The target was a serine protease from Myxococcota, or possibly one domain of it.

Target sequence: MPVTVDNSGDIETFCQNSPVSVGDPIRLVFRAYEEATAPFNVRIRSPGGKVIFERVLRELPTGQPQSAPAVEFSASAAGEYRLEIKQLYGKQRGEAVLHVRLS

Starting minibinder sequence: MPFSPLQQELMRLLDEYQQALERRRRSGKSSREEARELRRRIFEALDQLSDSELERLQRLFWEEEESQ

Computed backbone of the complex, before any changes:
């Protein structure tokens, strides 16, 4: 299941496990500018626009890809998943479009 | 419902950190050590917050931003 990511904004999203094995969740990591501090909110919308994931992150290593996923979610359909990530108290934010293909 | 002392401390620390960043951007006179200490204290406060306390702050910050 190939997953490609188009980023905009201050915070970038990366798919850690593309192509995603059948039955596995999509695993995401994030990168923000060094001065960004937690907490962060992450929200993911399905291709139909429904919020399918929302979580506050207490921790986001800045400036470096991390080895452990910050977010895991399962895609039930192919299409464009829209992710927003924002500092709860601060100015840094990001948007990502996750292009999920079943084959 | 009033915020807990820990939530209030976290909000105060977050505000102090943003002010320190703004002073550095404006004049360049902010101490790096001050910023590191504030980040450390923010992390400690976040580690102690319950999920419920954190979720309540999330709702506040999202609602405040959208109303502006």
């Amino acid at each position: 299941m190939p997953v490609t990511v188009d980023n905009s904004g201050d915070i970038e999203t990366f798919c850690q496990n593309s192509p995603v094995s059948v039955g596995d969740p999509i695993r995401l990591v994030f990168r923000a500018y060094e001065e960004a501090t937690a907490p962060f909110n992450v929200r993911i919308r399905s291709p139909g626009g429904k919020v399918i994931f929302e979580r506050v992150l207490r921790e986001l290593p800045t400036g470096q890809p991390q080895s452990a996923p910050a977010v895991e979610f399962s895609a039930s359909a192919a299409g464009e998943y829209r992710l927003e990530i924002k500092q709860l108290y601060g100015k840094q934010r990001g948007e990502a479009v996750l292009h999920v293909r079943l084959s | 419902m009033p915020f807990s002392p820990l939530q209030q401390e976290l909000m105060r620390l977050l505000d102090e950190y943003q002010q320190a960043l703004e002073r550095r951007r404006r004049s360049g006179k902010s101490s790096r050590e001050e910023a590191r200490e504030l980040r450390r204290r923010i992390f400690e406060a976040l580690d102690q917050l319950s999920d419920s306390e954190l979720e309540r702050l999330q709702r506040l910050f999202w609602e405040e931003e959208e109303s502006q």

All structures and binding outcomes here were predicted by a computer model, and none was measured.

The first candidate carried four mutations in the binder: p.Tyr17Phe, p.Phe43Glu, p.Phe61Leu and p.Glu64Met. Tyr17, in helix 1, had rested on target Glu35 and Thr37 and hydrogen-bonded to the backbone of the former. Phe61, in helix 3, had lain against target Leu88 and Tyr89, while Phe43 in helix 2 and Glu64 in helix 3 had no lasting partners.

The modelled interface improved, and this candidate became the template, the design on which further mutations were made. Phe17 gave up the hydrogen bond but added target Ala36 to its contacts, and Leu61 kept the same neighbours. Glu43 settled against target Glu59 despite their like charges, and Met64 grazed target Tyr89. Elsewhere, binder Leu46 gained packing against target Arg58, and binder Gln58 lost its hydrogen bond to target Glu54. Better packing may have outweighed the lost bonds, but no single mutation could be credited.

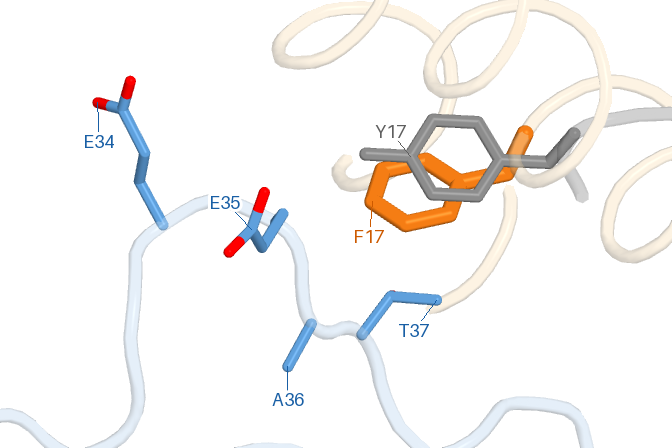
The p.Tyr17Phe mutation beside target Glu35, Ala36 and Thr37, with the old side chain in gray, the new one in orange and target residues in blue. Here and below, any dashes link polar atoms that lie close in one sampled model; the discussion ignores those that don't recur across predictions.

Next came p.Leu49Lys, in the loop between helices 2 and 3, where the leucine's backbone had hydrogen-bonded to target Arg58. By the model, this candidate was far less likely to bind than the template. It could not be placed reliably on the target, perhaps because the lysine brought a positive charge close to the arginine, or because the loop depended on leucine for its shape.

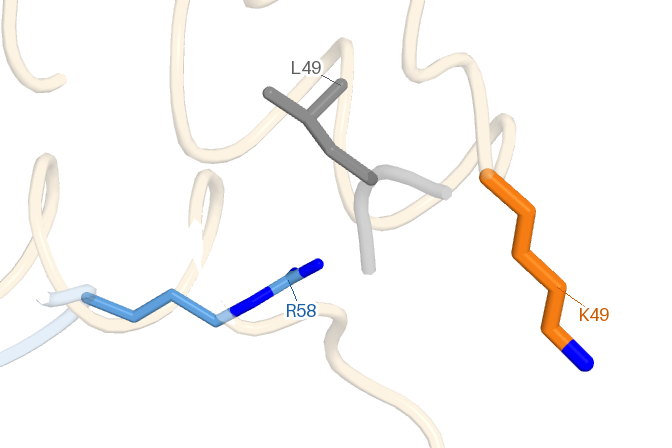
The p.Leu49Lys variant laid onto the template's pose, beside target Arg58.

Another candidate combined p.Leu14Met, p.Asp15Glu, p.Leu54Ile and p.Glu65Gln. In helix 1, Leu14 had touched target Pro39 and Tyr89, and Asp15 had hydrogen-bonded to that tyrosine. In helix 3, Leu54 had rested on target Val56 and Arg58, and Glu65 had formed salt bridges with target Lys86 and Arg93.

The modelled interface deteriorated. Glu15 and Ile54 kept their partners, but Met14 lost target Pro39, and Gln65 traded the salt bridges for a hydrogen bond to the backbone of target Leu88. Either loss may have mattered, and a new salt bridge from binder Arg25 to target Glu34 did not compensate.

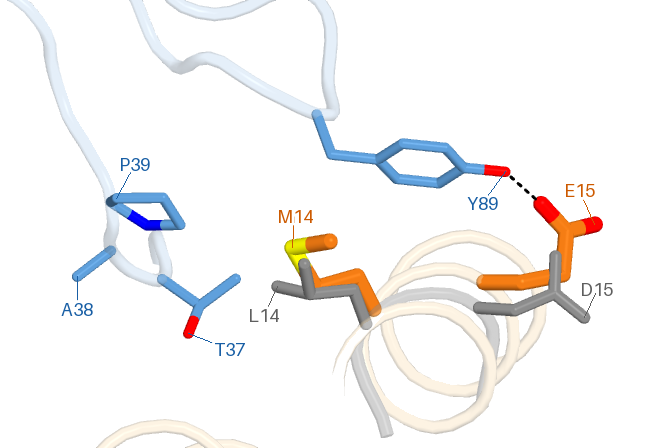
The p.Leu14Met and p.Asp15Glu mutations near target Pro39 and Tyr89.

The mutations p.Leu21Glu and p.Leu46Ile were tried together. Leu21, in helix 1, had leaned on target Glu35. Leu46, in helix 2, had nestled against target Ala38, Pro39 and Arg58, with its backbone hydrogen-bonded to the arginine. Predicted binding became much less likely, and no dependable arrangement emerged. Glu21 may have been repelled by the target glutamate, while isoleucine, which branches close to the backbone, may have fitted the helix poorly.

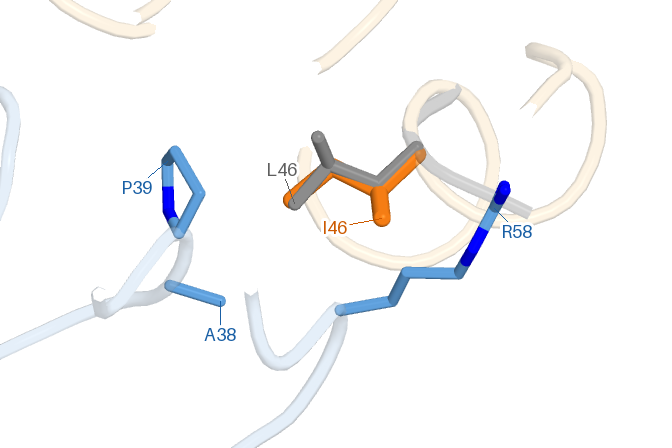
The p.Leu46Ile mutation laid onto the template's pose, with target Ala38, Pro39 and Arg58.

The next candidate paired p.Leu14Ala with p.Gln58Lys. Leu14 had spanned target Pro39 and Tyr89, and Gln58, in helix 3, had lain on target Val56 and Leu88. The model judged the pair less likely to bind. Lys58 added a salt bridge with target Glu54 and contact with target Asn41, but Ala14 no longer reached the proline, and binder Gln18 lost its hold on target Tyr89. The losses along helix 1 plausibly outweighed the new charge pair.

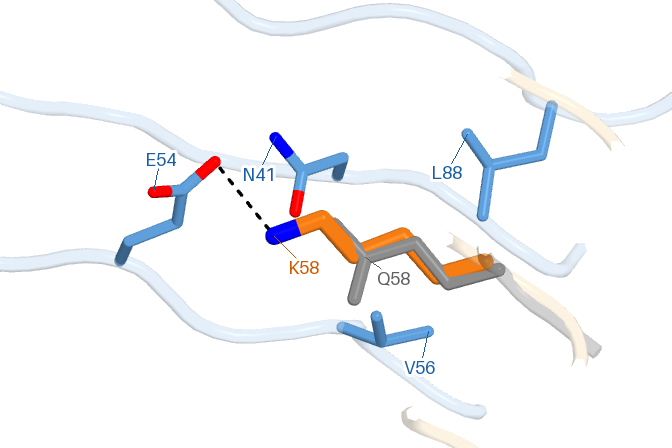
The p.Gln58Lys mutation among target Asn41, Glu54, Val56 and Leu88.

Then came p.Arg32Ser, p.Glu43His, p.Leu49Ala and p.Glu65Gln. In helix 2, Arg32 had brushed target Glu34 and Glu43 had rested on target Glu59. The Leu49 backbone had bonded to target Arg58, and Glu65 had paired with target Lys86 and Arg93.

The result was a poorer modelled interface. Ser32 had no stable contact, His43 only skimmed target Arg58 and Glu59, and binder Phe17 lost target Ala36. Ala49 preserved the backbone bond, while Gln65 made just a hydrogen bond to target Lys86. Several small losses may have added up.

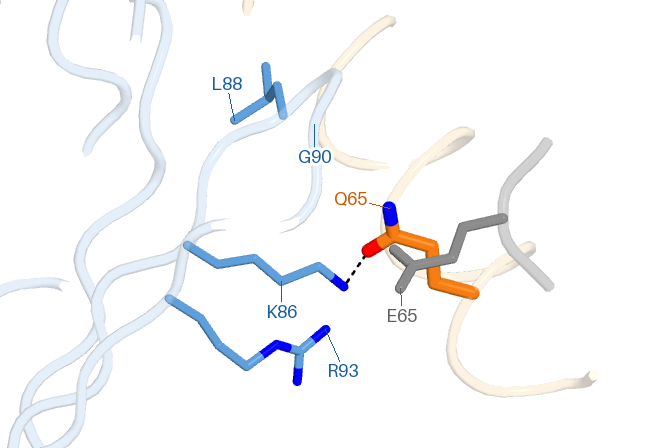
The p.Glu65Gln mutation near target Lys86, Leu88 and Arg93.

On its own, p.Glu43Arg reversed the charge of the binder glutamate that had sat against target Glu59. The modelled interface deteriorated sharply. Arg43 did form a salt bridge with that residue, but binder Phe17 lost target Ala36 and binder Leu61 lost target Tyr89. The longer side chain may have shifted the whole binder, so that a locally attractive pairing cost packing elsewhere.

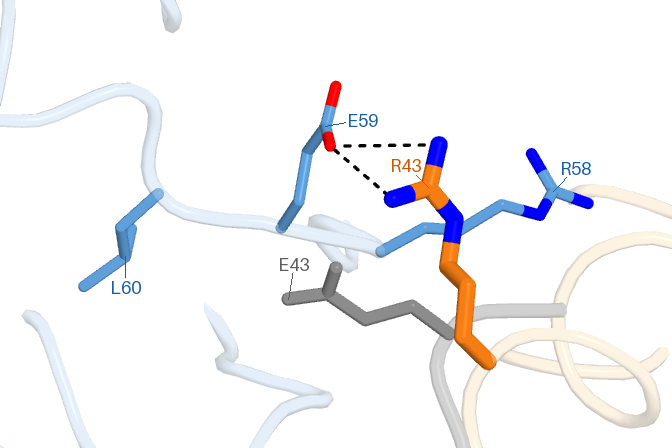
The p.Glu43Arg mutation beside target Arg58, Glu59 and Leu60.

In the next candidate, p.Phe17Arg accompanied p.Leu46Ile. Phe17 had covered target Glu35, Ala36 and Thr37, and Leu46 had met target Ala38, Pro39 and Arg58. Binding was far less likely by the model, which found no convincing placement. Arginine may have been a poor substitute for a nonpolar ring, although Ile46, shared with an earlier steep decline, was also suspect.

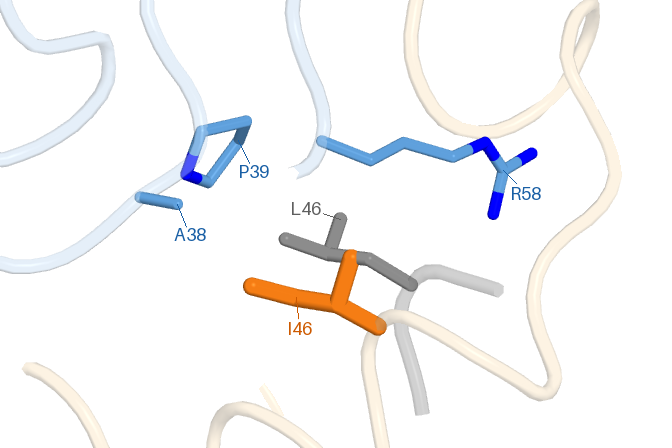
The p.Leu46Ile mutation with target Ala38, Pro39 and Arg58.

The single mutation p.Leu49Val changed the loop residue whose backbone had bonded to target Arg58. This lowered the predicted likelihood of binding. The bond survived and binder Leu54 gained contact with target Pro39, but binder Glu43 came away from target Glu59. The side chain at position 49 thus seemed to matter indirectly, perhaps by setting how the neighbouring helices sat.

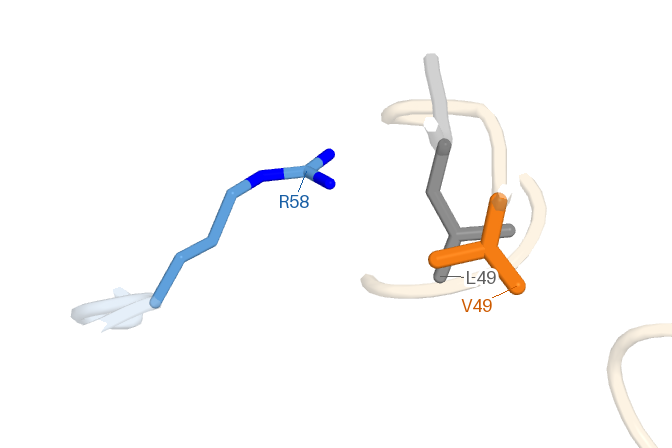
The p.Leu49Val mutation beside target Arg58.

One candidate brought together p.Leu14Ile, p.Leu21Met, p.Leu49Tyr and p.Asp51Phe. Leu14 had contacted target Pro39 and Tyr89, and Leu21 target Glu35. Target Arg58 had been held by both the Leu49 backbone and a salt bridge from Asp51 in helix 3. The modelled interface worsened greatly, leaving the binder's position uncertain. Phenylalanine could not supply that salt bridge, a plausible cost, though the other mutations may have contributed.

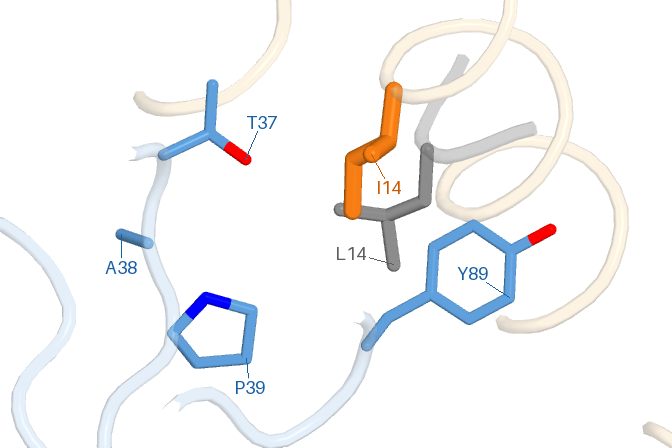
The p.Leu14Ile mutation near target Pro39 and Tyr89.

With p.Phe17Tyr and p.Glu43Asp, the ring lying on target Glu35, Ala36 and Thr37 regained its hydroxyl, and the acid touching target Glu59 was shortened. The model rated this candidate much less likely to bind and gave no trustworthy pose. Tyrosine had been accommodated in the starting design, so suspicion leaned toward aspartate, with its shorter reach and weaker preference for helices, but the two effects were not separated.

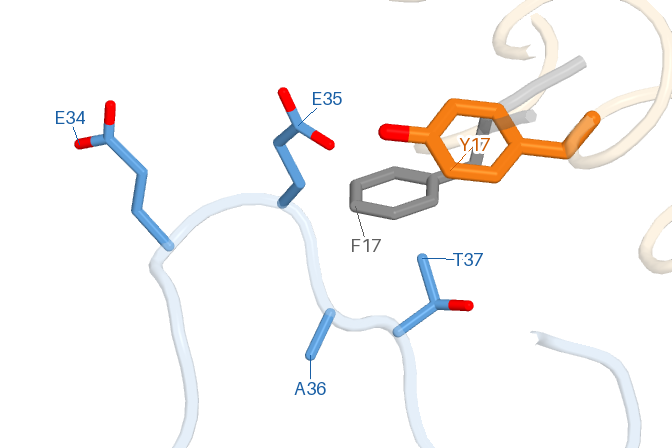
The p.Phe17Tyr mutation alongside target Glu34 through Thr37.

The mutation p.Leu10Val shortened a helix 1 residue that had made no lasting contact with the target. The modelled interface improved, and this candidate became the new template. Val10 had no steady target partner either, so the contacts did not explain the gain. A subtle change in the binder's own packing was one possibility.

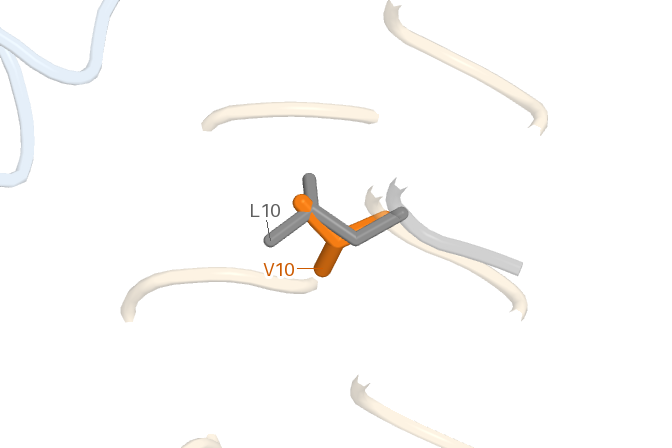
The p.Leu10Val mutation, with no target residue near enough to be drawn.

Helix 2 then received p.Arg39His and p.Ile42His. Arg39 had hydrogen-bonded to the backbone of target Glu34 and Ala36, while Ile42 had lightly touched target Thr37 and Ala38. The predicted chance of binding fell steeply, and the model could not settle on a placement. Histidine's polar ring may have fitted poorly at either site, or the binder's fold may have needed the nonpolar isoleucine.

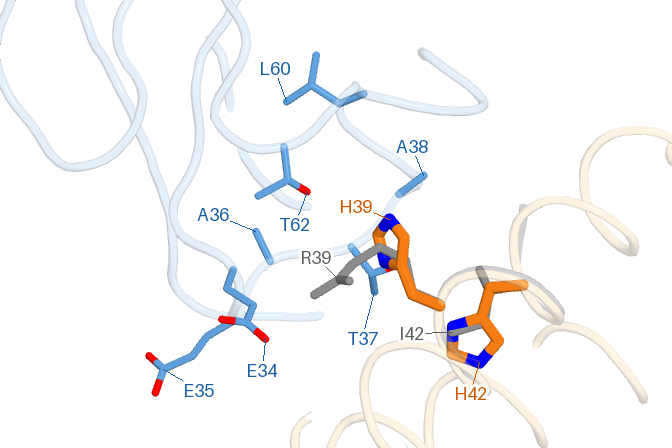
The p.Arg39His and p.Ile42His variant laid onto the template's pose, near target Glu34 through Ala38, Leu60 and Thr62.

Next, p.Leu14Ile was tested alone, changing only the branching of the side chain that had bridged target Pro39 and Tyr89. A large deterioration of the modelled interface followed. Ile14 kept the tyrosine but lost the proline, and binder Gln18 stopped packing against that tyrosine. Methionine and alanine had also lost the proline, which suggested that leucine's particular shape was needed to reach both partners.

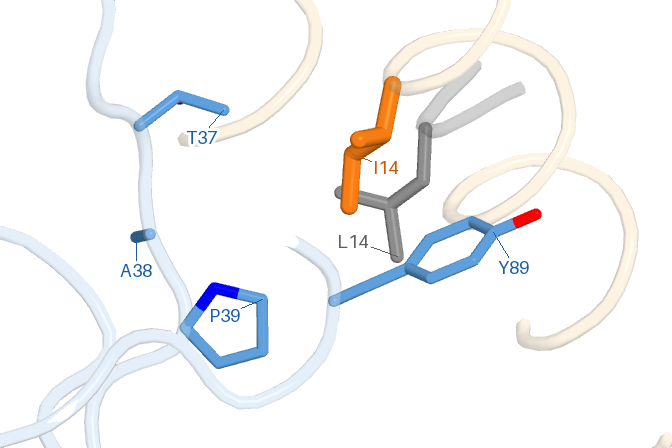
The p.Leu14Ile mutation with target Thr37, Ala38, Pro39 and Tyr89.

A further candidate carried p.Arg39Glu, p.Leu46Val, p.Leu49Ile and p.Leu61Ala. Arg39 had bonded to the target backbone at Glu34 and Ala36. Leu46 had rested on target Ala38 and Pro39 and, like Leu49, held target Arg58, while Leu61 had covered target Leu88 and Tyr89. By the model, binding became far less likely, with no reliable pose to inspect. Trimming or reshaping three leucines probably cost packing, and glutamate could not donate arginine's hydrogen bonds.

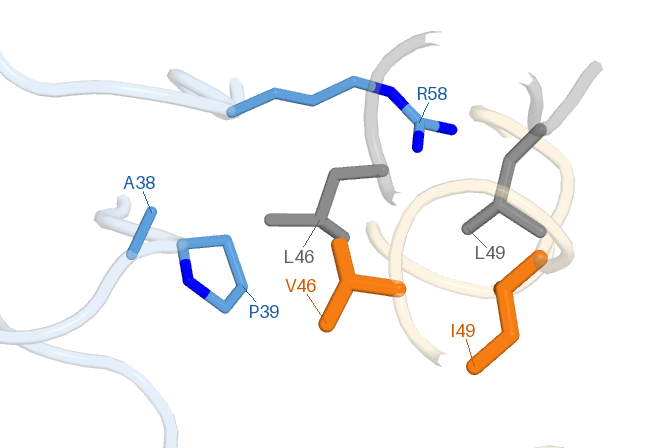
The p.Leu46Val and p.Leu49Ile mutations beside target Ala38, Pro39 and Arg58.

The set p.Phe17His, p.Gln18Met, p.Gln58Gly and p.Leu61Phe altered helices 1 and 3. Phe17 had lain along target Glu35 to Thr37, and Gln18 had touched target Tyr89 and bonded to its backbone. Gln58 had bonded to target Asn41 while resting on target Val56 and Leu88, and Leu61 had met target Leu88 and Tyr89.

The modelled interface deteriorated badly. His17 retained only target Thr37, and Met18 touched target Tyr89 and Gly90 without the hydrogen bond. Gly58 bonded to target Asn41 through its backbone but offered no packing, whereas Phe61 kept both neighbours. Binder Arg39, Glu43 and Trp62 also lost contacts. This widespread loosening probably outweighed a new salt bridge between binder Glu66 and target Arg43.

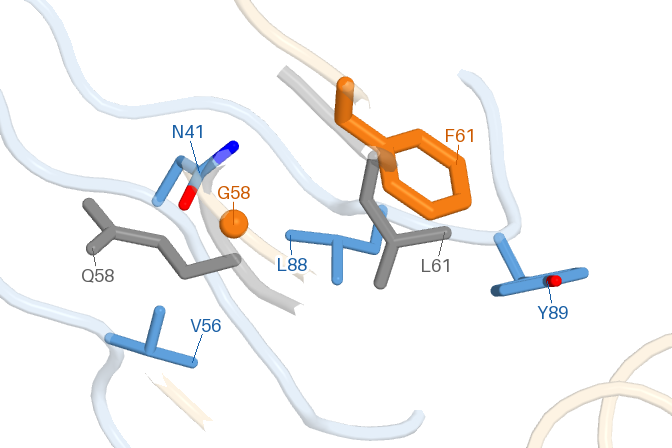
The p.Leu61Phe and p.Gln58Gly mutations near target Asn41, Val56, Leu88 and Tyr89, with the old binder laid onto the new pose.

The mutation p.Leu54Arg replaced the helix 3 leucine that had pressed against target Val56 and Arg58. This candidate was much less likely to bind, according to the model, and its position could not be established. A long, positive side chain was presumably unsuited to a nonpolar contact beside another arginine.

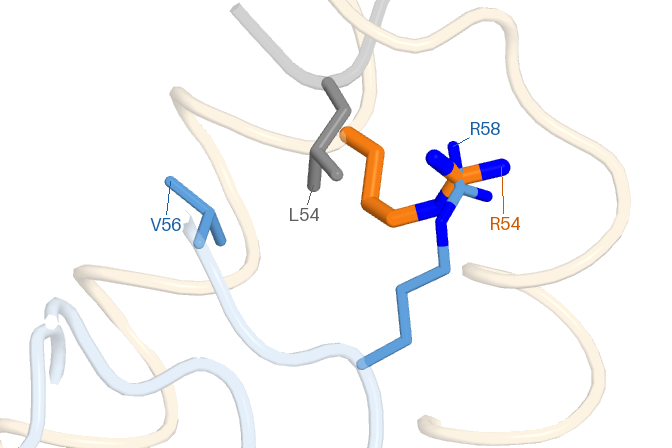
The p.Leu54Arg variant laid onto the template's pose, with target Val56 and Arg58.

With p.Arg39Val, a small nonpolar residue replaced the arginine that had bonded to the backbone of target Glu34 and Ala36. The modelled interface was essentially unchanged, and the template was kept. Val39 only grazed target Ala36 and Thr37, while binder Ile42 packed more closely on that threonine. Either the hydrogen bonds had contributed little or the new packing offset them. Their loss alone therefore seemed unlikely to explain the earlier declines involving this position.

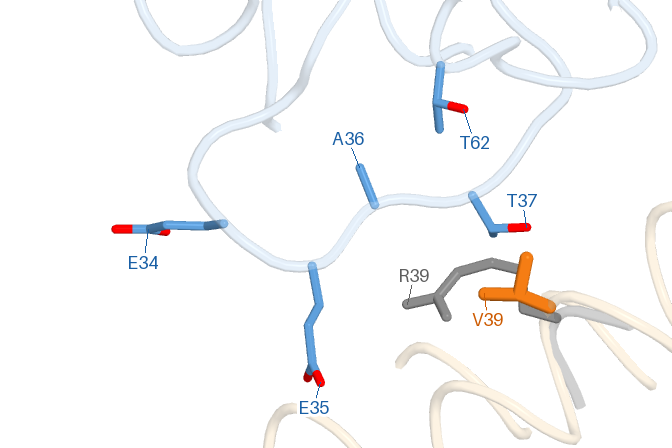
The p.Arg39Val mutation near target Glu34, Ala36 and Thr37.

Another candidate joined p.Asp47Arg to p.Gln58Lys. Asp47, in helix 2, had made glancing contact with target Arg58, and Gln58 had bonded to target Asn41 while lying on target Val56 and Leu88. The model found binding more likely, and both mutations entered the template. Lys58 preserved the glutamine's contacts and added a salt bridge with target Glu54, while Arg47 only brushed target Arg58 and Glu59. The salt bridge was an appealing explanation, and p.Leu14Ala may have masked its benefit earlier. However, Lys58 was never tested alone, and the charge reversal at position 47 may also have helped.

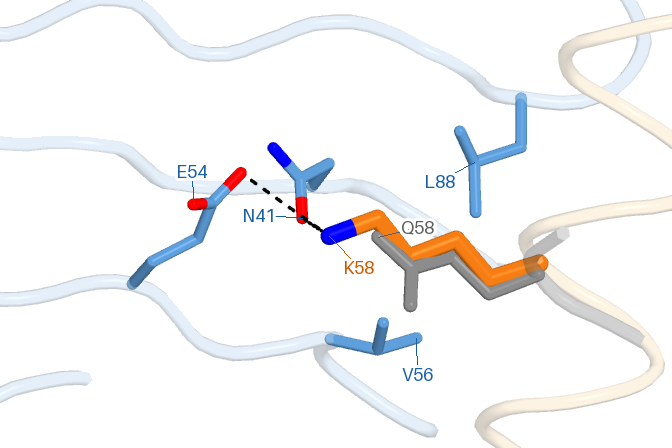
The p.Gln58Lys mutation with target Asn41, Glu54, Val56 and Leu88.

That candidate was the best overall and, by the model, far more likely to bind than the starting design. Its interface was predicted with confidence, and it carried p.Leu10Val, p.Tyr17Phe, p.Phe43Glu, p.Asp47Arg, p.Gln58Lys, p.Phe61Leu and p.Glu64Met.

Final sequence: MPFSPLQQEVMRLLDEFQQALERRRRSGKSSREEARELRRRIEEALRQLSDSELERLKRLLWEMEESQ

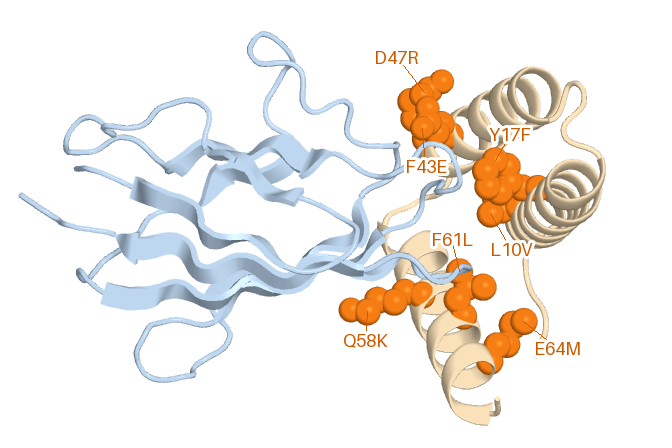
The whole final complex, with the target in pale blue, the binder in pale orange and the side chains that differ from the start as orange spheres.

Taken together, the predictions favored closely fitted nonpolar side chains supported by a few polar contacts. On helix 1, they favored Leu14 reaching both target Pro39 and Tyr89, Phe17 lying along target Glu35 to Thr37, and Leu21 against target Glu35, with Asp15 and Gln18 hydrogen-bonding to the tyrosine. Around target Arg58, they favored binder leucines at 46, 49 and 54 and an acidic partner at 51. Further along helix 3, the preferred design had Lys58 paired with target Glu54, Leu61 on target Leu88 and Tyr89, and the broad ring of Trp62 on target Asn41, Lys86 and Leu88. Binder position 39 tolerated valine, and position 10 did better with it despite making no steady target contact.

The predictions disfavored positive charges at binder positions 49 and 54 and even conservative replacements of the leucines at 14 and 49. The same probably held for Leu46, although it was changed only alongside other residues. They also favored keeping binder Glu43, despite the like charge of target Glu59, over an arginine whose salt bridge came with lost packing elsewhere.